Side-chain replacements in a minibinder against a short-chain dehydrogenase

The target was a short-chain dehydrogenase with this sequence: MTGVLVAGSSGGIGGAVIDELARRGIPTLGVDRDTFDVTLPGGAEAAVAHATEILGGVTGVVHAIGMSGRRLGDGPVTECTDEAWAEVHRVNHESVFRLLRAAIPVLGSTGGGAVTVVGSALAHTLDDDFLTVAYASAKGALVPLVRSSAFVGRRFGVRVNLVSPGVVDTPMARRAVESPEVSEQLRHLQPVSGGAQAADSVAKVVCWTLSDEALDLSGAVIPADGGWTLR

The starting binder was: SEKLREYYAEISKLFMKLLREVKEYAKEGDPEAIKEAAKKFKKELEKILKEGFESEEEKKFVELYLKVMYNGLLYAIEAELEELKRKKS

Modelled complex:
Amino acid sequence: MTGVLVAGSSGGIGGAVIDELARRGIPTLGVDRDTFDVTLPGGAEAAVAHATEILGGVTGVVHAIGMSGRRLGDGPVTECTDEAWAEVHRVNHESVFRLLRAAIPVLGSTGGGAVTVVGSALAHTLDDDFLTVAYASAKGALVPLVRSSAFVGRRFGVRVNLVSPGVVDTPMARRAVESPEVSEQLRHLQPVSGGAQAADSVAKVVCWTLSDEALDLSGAVIPADGGWTLR
Amino acid sequence: SEKLREYYAEISKLFMKLLREVKEYAKEGDPEAIKEAAKKFKKELEKILKEGFESEEEKKFVELYLKVMYNGLLYAIEAELEELKRKKS
């Protein structure tokens, strides 16, 4: 594997993926909106072009971009604002499409590779405290997007998979995770992890899907959510 | 290969240059200059494709990369032109 582009590299999961790839001796390049904004038209192509120059070739791509719309008004379907809906889909759904569209043929031009997209348990489960409809809808839409892209990708020698975490202990989530009420709730919601997941636990699954140990894995929707979707 | 890497670097450099120019022309409010960037890129890419490749595989790989970068510029151009139309209305 020549090198891996990680979009969303300053996020908790994206940063953990970079750290894990480094542990595996795999060259990486991280990008974020301050350097290459994959959510904008032409931004994914710019990110892939930059990664190709720096790494000498791209054989793996990770989409770890995510945005909560709660501050924009994401919530129950009867209360979700037009602004939250549009922006959550733009960031969490449309940017995946833009990255896949650019990455698949570029990976093909280096002899093949793999793309892994970070989803969410919220696409597949319901809880009264997690009713953000725009986020759930955007992450749910990734299932057919990833499956269709994996099918097309086979012609380029490219695998595409979706890894869906639950609540992960990241700097942005720390305030909520440190709350006794949230901690107790997460023990019930994510009984396998017994609370919020460690970001490096999720990153190891992501990195495995990119590896040559997963050559038969494409179009997969992989719950790595600490047990949330078991309930 | 080293030759593929050289082609990709050349194409990427052209793409980044023209993408920057499109953003500058958008700031100036010049939709005709934005449209000309696509024509410039297509012209330069056609020159690269005429260079004669060592193999059909090399040519196909370069064509894949080139198409991604050309389409990426078109996506950026379309977005900038639409934004300029929105500002006029």

All structures and effects described here came from a structure prediction model rather than from measurement, so real binding may differ.

The first mutant changed the binder's tyrosine 8 to alanine and alanine 9 to isoleucine, both in helix 1, and was predicted to boost binding. Tyr8 had rested against the target's Thr52 and Ser109 and hydrogen-bonded to the Ser109 backbone, whereas Ala8 only grazed that area. Ile9 reached the target's Gly56, and the binder's Leu4, Arg5 and Ser12 gained contacts with the target's Ser109, Thr110 and Thr52, respectively, although helix 3 lost some packing. Removing the bulky ring may have let helix 1 settle closer, but neither replacement was tested alone. This design became the parent, the running best on which further mutants were built.

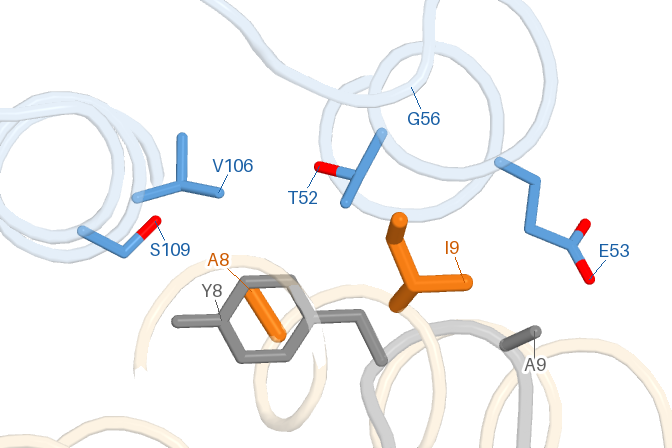
Tyrosine 8 to alanine and alanine 9 to isoleucine near the target's Thr52, Gly56 and Ser109, with old side chains gray, new ones orange and target residues blue. Here and below, any dashes link polar atoms that lie close in one sampled model; the text counts only contacts that most of the models share.

Changing arginine 5 to asparagine and alanine 76 to histidine made the binder far less likely to bind, by the model. Arg5 had lain along the target's Gly56, Gly57 and Thr110, with a hydrogen bond to the Gly56 backbone. The shorter Asn5 met the target's Thr52 and Ser109 instead, while His76, in helix 3, pressed on the target's Leu40. The binder shifted and its Leu4 and Ile9 lost their newly won contacts, which a fresh salt bridge from its Lys13 to the target's Glu53 apparently could not offset.

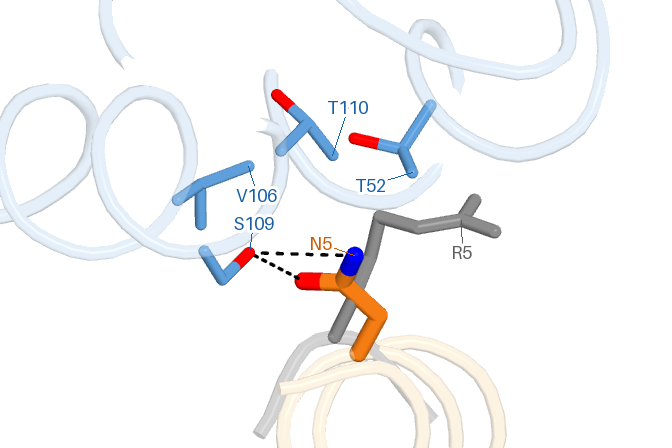
Arginine 5 to asparagine near the target's Thr52, Ser109 and Thr110, with the old binder laid onto the new pose.

Serine 12 to threonine, together with phenylalanine 61 to tyrosine in helix 3, was predicted to diminish binding sharply. Ser12 had fitted against the target's Ala49 and Thr52, but Thr12 kept only Ala49. Tyr61 leaned on the target's Gly108 and Ser109 more firmly than the phenylalanine had. Helix 3 gained contacts while the binder's Leu4, Arg5 and Ile9 lost some, suggesting that the added bulk tipped helix 1 away from the surface.

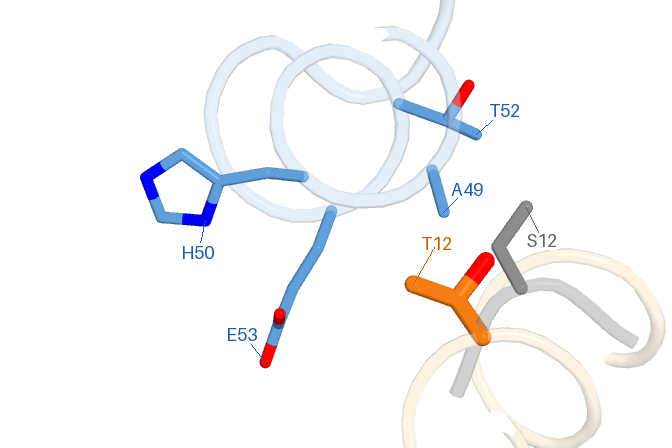
Serine 12 to threonine beside the target's Ala49, Thr52 and Glu53.

With lysine 13 changed to tyrosine and valine 68 to phenylalanine, the model rated the binder much less likely to bind. In the parent, Lys13 lay against the target's Glu53, and Val68, in helix 3, against the target's Ala102. The mutant could not be placed reliably, so there were no new contacts to read. A ring might have been too large for the space at Ala102, though losing a positive charge beside Glu53 could also have mattered.

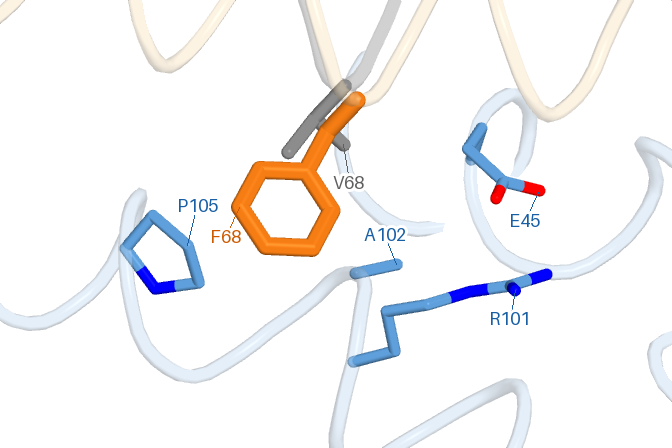
Valine 68 to phenylalanine, with the target's Arg101, Ala102 and Pro105.

Leucine 19 to tyrosine and valine 68 to isoleucine gave a design that was more likely to bind, by the model. Leu19, in helix 1, had only brushed the target's Ala46, and Tyr19 sat properly against it. Ile68 kept the contact with the target's Ala102 and added Pro105, while the binder's Tyr75 let go of the target's Arg101. Isoleucine has valine's branched shape with one more carbon, which plausibly suited this nonpolar patch, though the ring at 19 could share the credit. Both replacements were carried into the new parent.

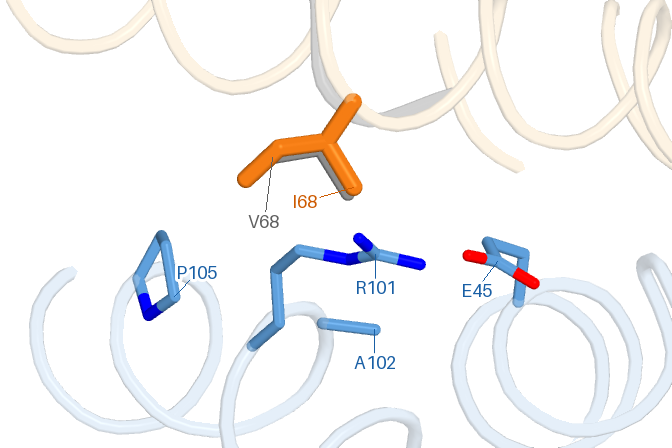
Valine 68 to isoleucine next to the target's Ala102 and Pro105.

Predicted binding fell steeply for phenylalanine 61 to lysine combined with leucine 64 to tyrosine, both in helix 3. In this parent Phe61 covered the target's Pro105 and Ser109, but Lys61 found no lasting partner. Tyr64 touched the target's Pro105 and Phe156 just as the leucine had, and the binder's Ile68 came away from the target's Ala102. A flexible, charged side chain was probably a poor substitute for the ring at 61, although the larger residue at 64 may also have disturbed the fit.

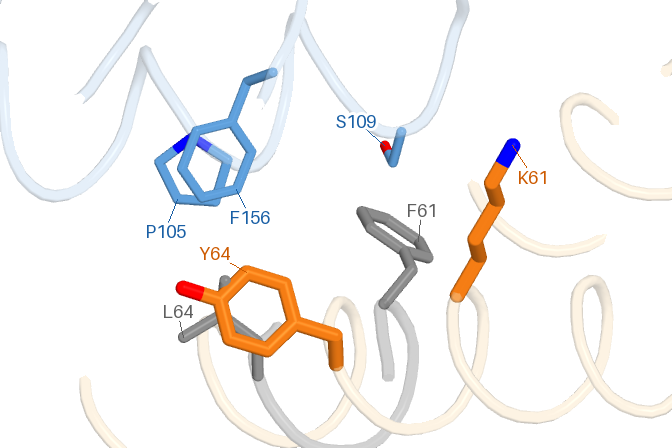
Leucine 64 to tyrosine and phenylalanine 61 to lysine around the target's Pro105, Ser109 and Phe156.

The mutant carrying tyrosine 19 to phenylalanine and leucine 64 to histidine was about as likely to bind as the parent, by the model. Phe19 stayed on the target's Ala46 and also reached Phe36, and His64 preserved the leucine's contacts with the target's Pro105 and Phe156. The hydroxyl at 19 therefore seemed dispensable, and position 64 appeared able to take a modest polar ring. The parent was kept.

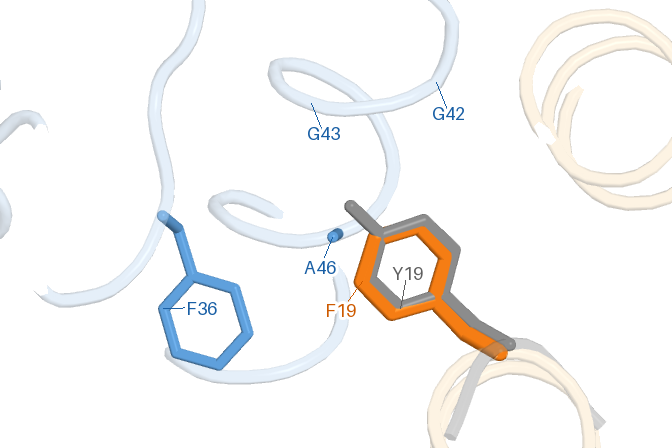
Tyrosine 19 to phenylalanine near the target's Phe36 and Ala46.

Tyrosine 19 to threonine, paired with methionine 69 to leucine in helix 3, was expected to diminish binding greatly. Thr19 no longer held on to the target's Ala46, presumably because it was too short. Leu69 lay against the target's Glu45, as Met69 had, and the backbone of the binder's Arg5 gained a hydrogen bond to that of the target's Ser109. The visible loss was at 19, but a cost from the less flexible leucine could not be excluded.

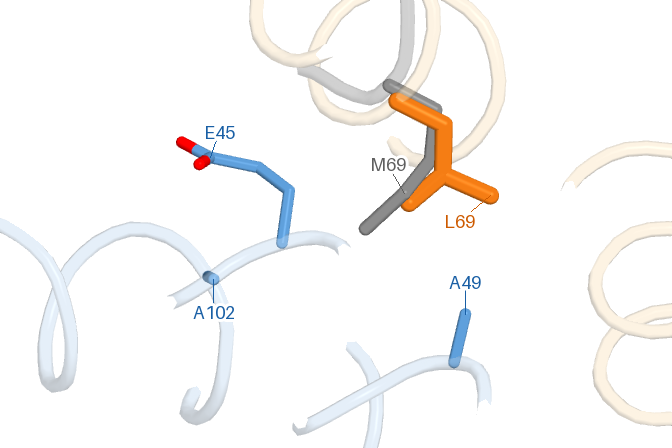
Methionine 69 to leucine beside the target's Glu45, Ala49 and Ala102.

Replacing phenylalanine 61 with isoleucine and tyrosine 75 with asparagine left the binder less likely to bind, by the model. Ile61 remained on the target's Ser109 and traded Pro105 for Phe156. Further along helix 3, Tyr75 had rested on the target's Pro41, which Asn75 hardly reached. Aromatic rings pack well against proline, so giving up these pairings may explain the decline, even though the binder's Tyr65 picked up the target's Pro105.

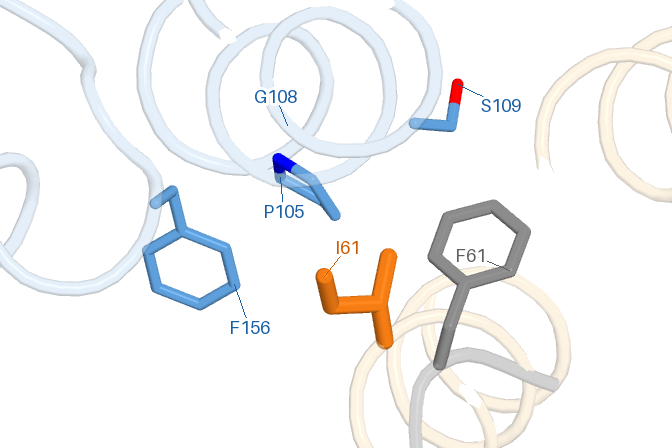
Phenylalanine 61 to isoleucine among the target's Pro105, Ser109 and Phe156.

Predicted binding was essentially unchanged by arginine 5 to alanine with leucine 64 to methionine, so the parent stayed. Ala5 gave up the arginine's hydrogen bond and its packing along the target's Gly56 and Gly57, and merely skimmed the target's Ser109. Met64 covered the target's Pro105 and Phe156 as before. Unless the methionine made up for a loss, the arginine contributed less than its contacts suggested, perhaps because exposed hydrogen bonds compete with water.

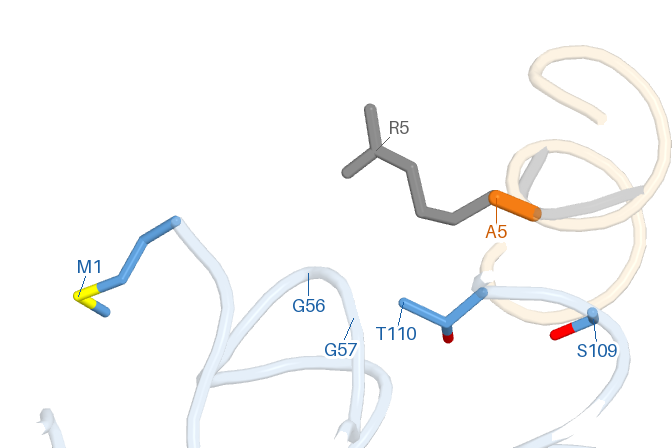
Arginine 5 to alanine near the target's Gly56, Gly57 and Ser109.

Leucine 4 to isoleucine plus tyrosine 65 to glutamate was predicted to diminish binding by a wide margin. Near the start of helix 1, Ile4 kept the leucine's contact with the target's Ser109. In helix 3, Tyr65 had lain on the target's Val106, whereas Glu65 made only glancing contact there and at Pro105, and the binder's Ile68 lost the target's Ala102. The likelier cause was a carboxylate placed against a nonpolar surface, where it would shed water with little in return.

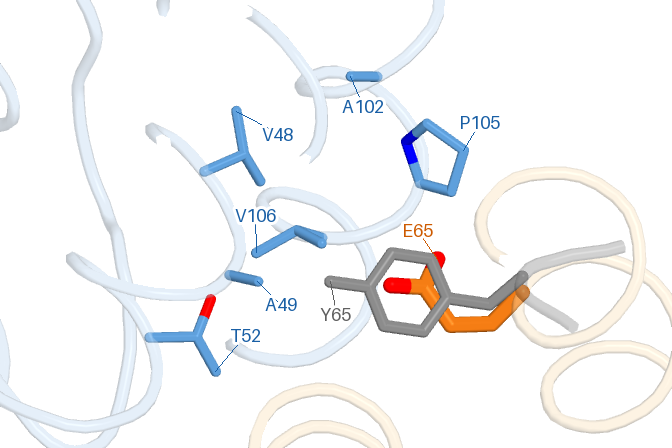
Tyrosine 65 to glutamate facing the target's Ala102, Pro105 and Val106.

Alanine 8 to methionine and isoleucine 68 to aspartate produced a mutant far less likely to bind, by the model, which found no trustworthy placement for it. Ala8 had sat lightly by the target's Thr52 and Ser109, and Ile68 against the target's Ala102 and Pro105. Methionine may have brought crowding back to position 8, and aspartate would have put a charge on a hydrophobic patch. Either could have been enough.

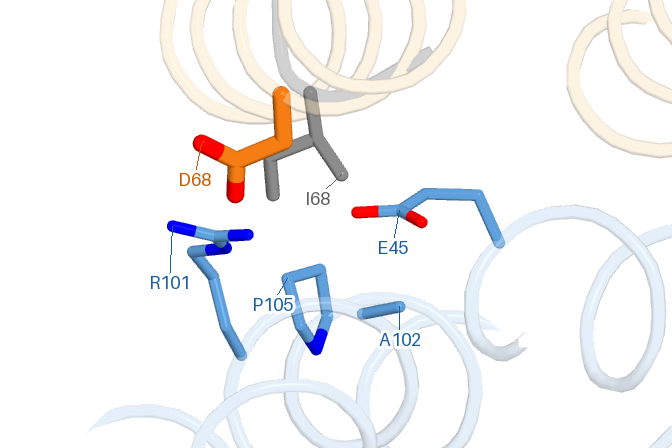
Isoleucine 68 to aspartate near the target's Ala102 and Pro105, with the mutant laid onto the parent's pose.

For tyrosine 19 to lysine with isoleucine 68 to leucine, the prediction was a large drop in binding. The parent had touched the target's Ala46 through Tyr19 and the target's Ala102 and Pro105 through Ile68, but the mutant had no dependable binding arrangement, so contacts could not explain the result. Lysine might have been too polar for the spot by Ala46. Leucine matches isoleucine in size but branches further from the backbone, so shape at 68 may have mattered too.

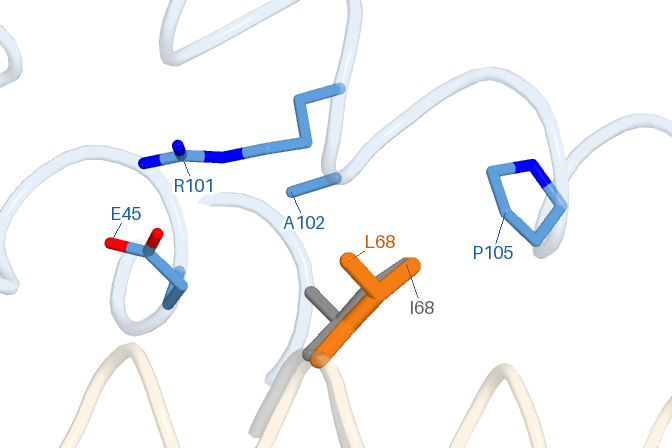
Isoleucine 68 to leucine near the target's Ala102 and Pro105, with the mutant laid onto the parent's pose.

Arginine 5 to lysine and tyrosine 75 to tryptophan made little difference to predicted binding, and neither was carried forward. Lys5 left the target's Gly56 and Gly57 for Thr110. Trp75 kept the target's Pro41 and spread onto Glu45 and Arg101. The wider contact brought no net gain, which suggested that tyrosine already supplied enough ring surface there.

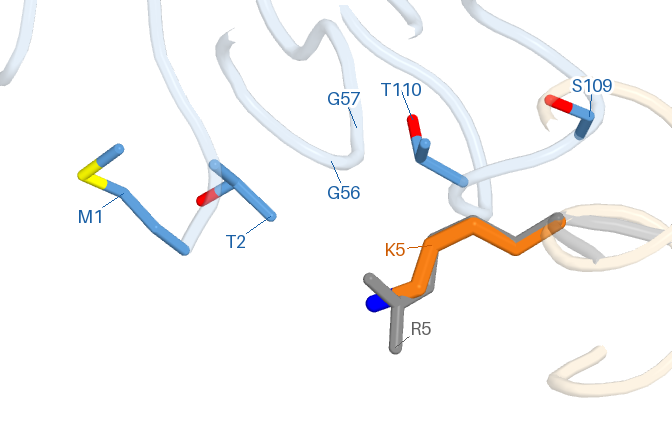
Arginine 5 to lysine near the target's Gly56, Gly57 and Thr110.

The model judged the binder much less likely to bind after leucine 4 to phenylalanine and arginine 5 to tyrosine. It adopted a different pose, in which Phe4 had lost the leucine's hold on the target's Ser109 and Tyr5 sat on the target's Arg155 and Phe156, away from Gly56. Since alanine and lysine had been tolerated at 5, the trouble was probably the bulk of the new rings rather than the missing arginine.

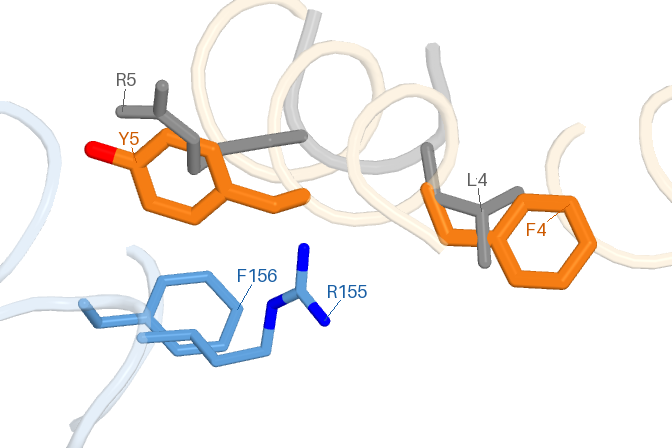
Arginine 5 to tyrosine and leucine 4 to phenylalanine with the target's Arg155 and Phe156, the old binder laid onto the new pose.

The best design overall combined tyrosine 8 to alanine, alanine 9 to isoleucine, leucine 19 to tyrosine and valine 68 to isoleucine. It had a confidently modelled interface and was predicted to be far more likely to bind than the starting binder.

Its sequence was: SEKLREYAIEISKLFMKLYREVKEYAKEGDPEAIKEAAKKFKKELEKILKEGFESEEEKKFVELYLKIMYNGLLYAIEAELEELKRKKS

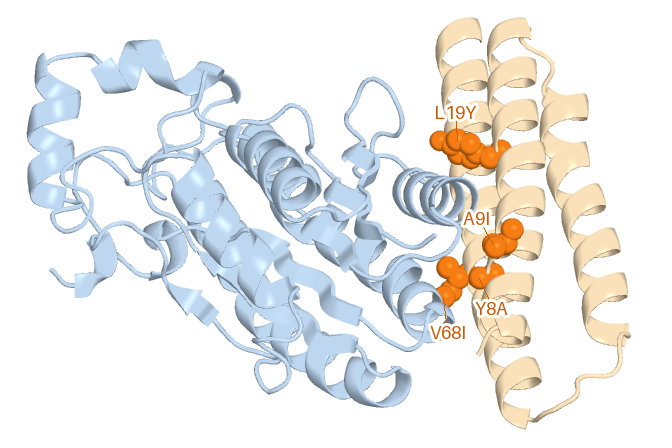
The whole final complex, with the target pale blue, the binder pale orange and the side chains that differ from the start as orange spheres.

For this target, the predictions favored two binder helices presenting closely fitted, mostly nonpolar side chains, although paired replacements left each position's role an inference. On helix 1 they favored Leu4 by the target's Ser109, small residues at 8 and 12 near the target's Thr52, Ile9 on the target's Gly56, and an aromatic ring at 19 on the target's Ala46. The binder's Phe15 and Met16 also covered the target's Ala46 and Ala49 but were never varied. On helix 3 they favored Phe61, Tyr65 and Ile68 over the target's Ala102, Pro105 and Val106, with tyrosine or tryptophan at 75 on the target's Pro41. Binder position 5 accepted arginine, lysine or alanine, and 64 accepted leucine, methionine or histidine. The predictions argued against charges at binder positions 19, 61, 65 and 68, short polar residues at 19 and 75, extra bulk at 4, 8 and 12, asparagine or tyrosine at 5, and straying from isoleucine or valine at 68.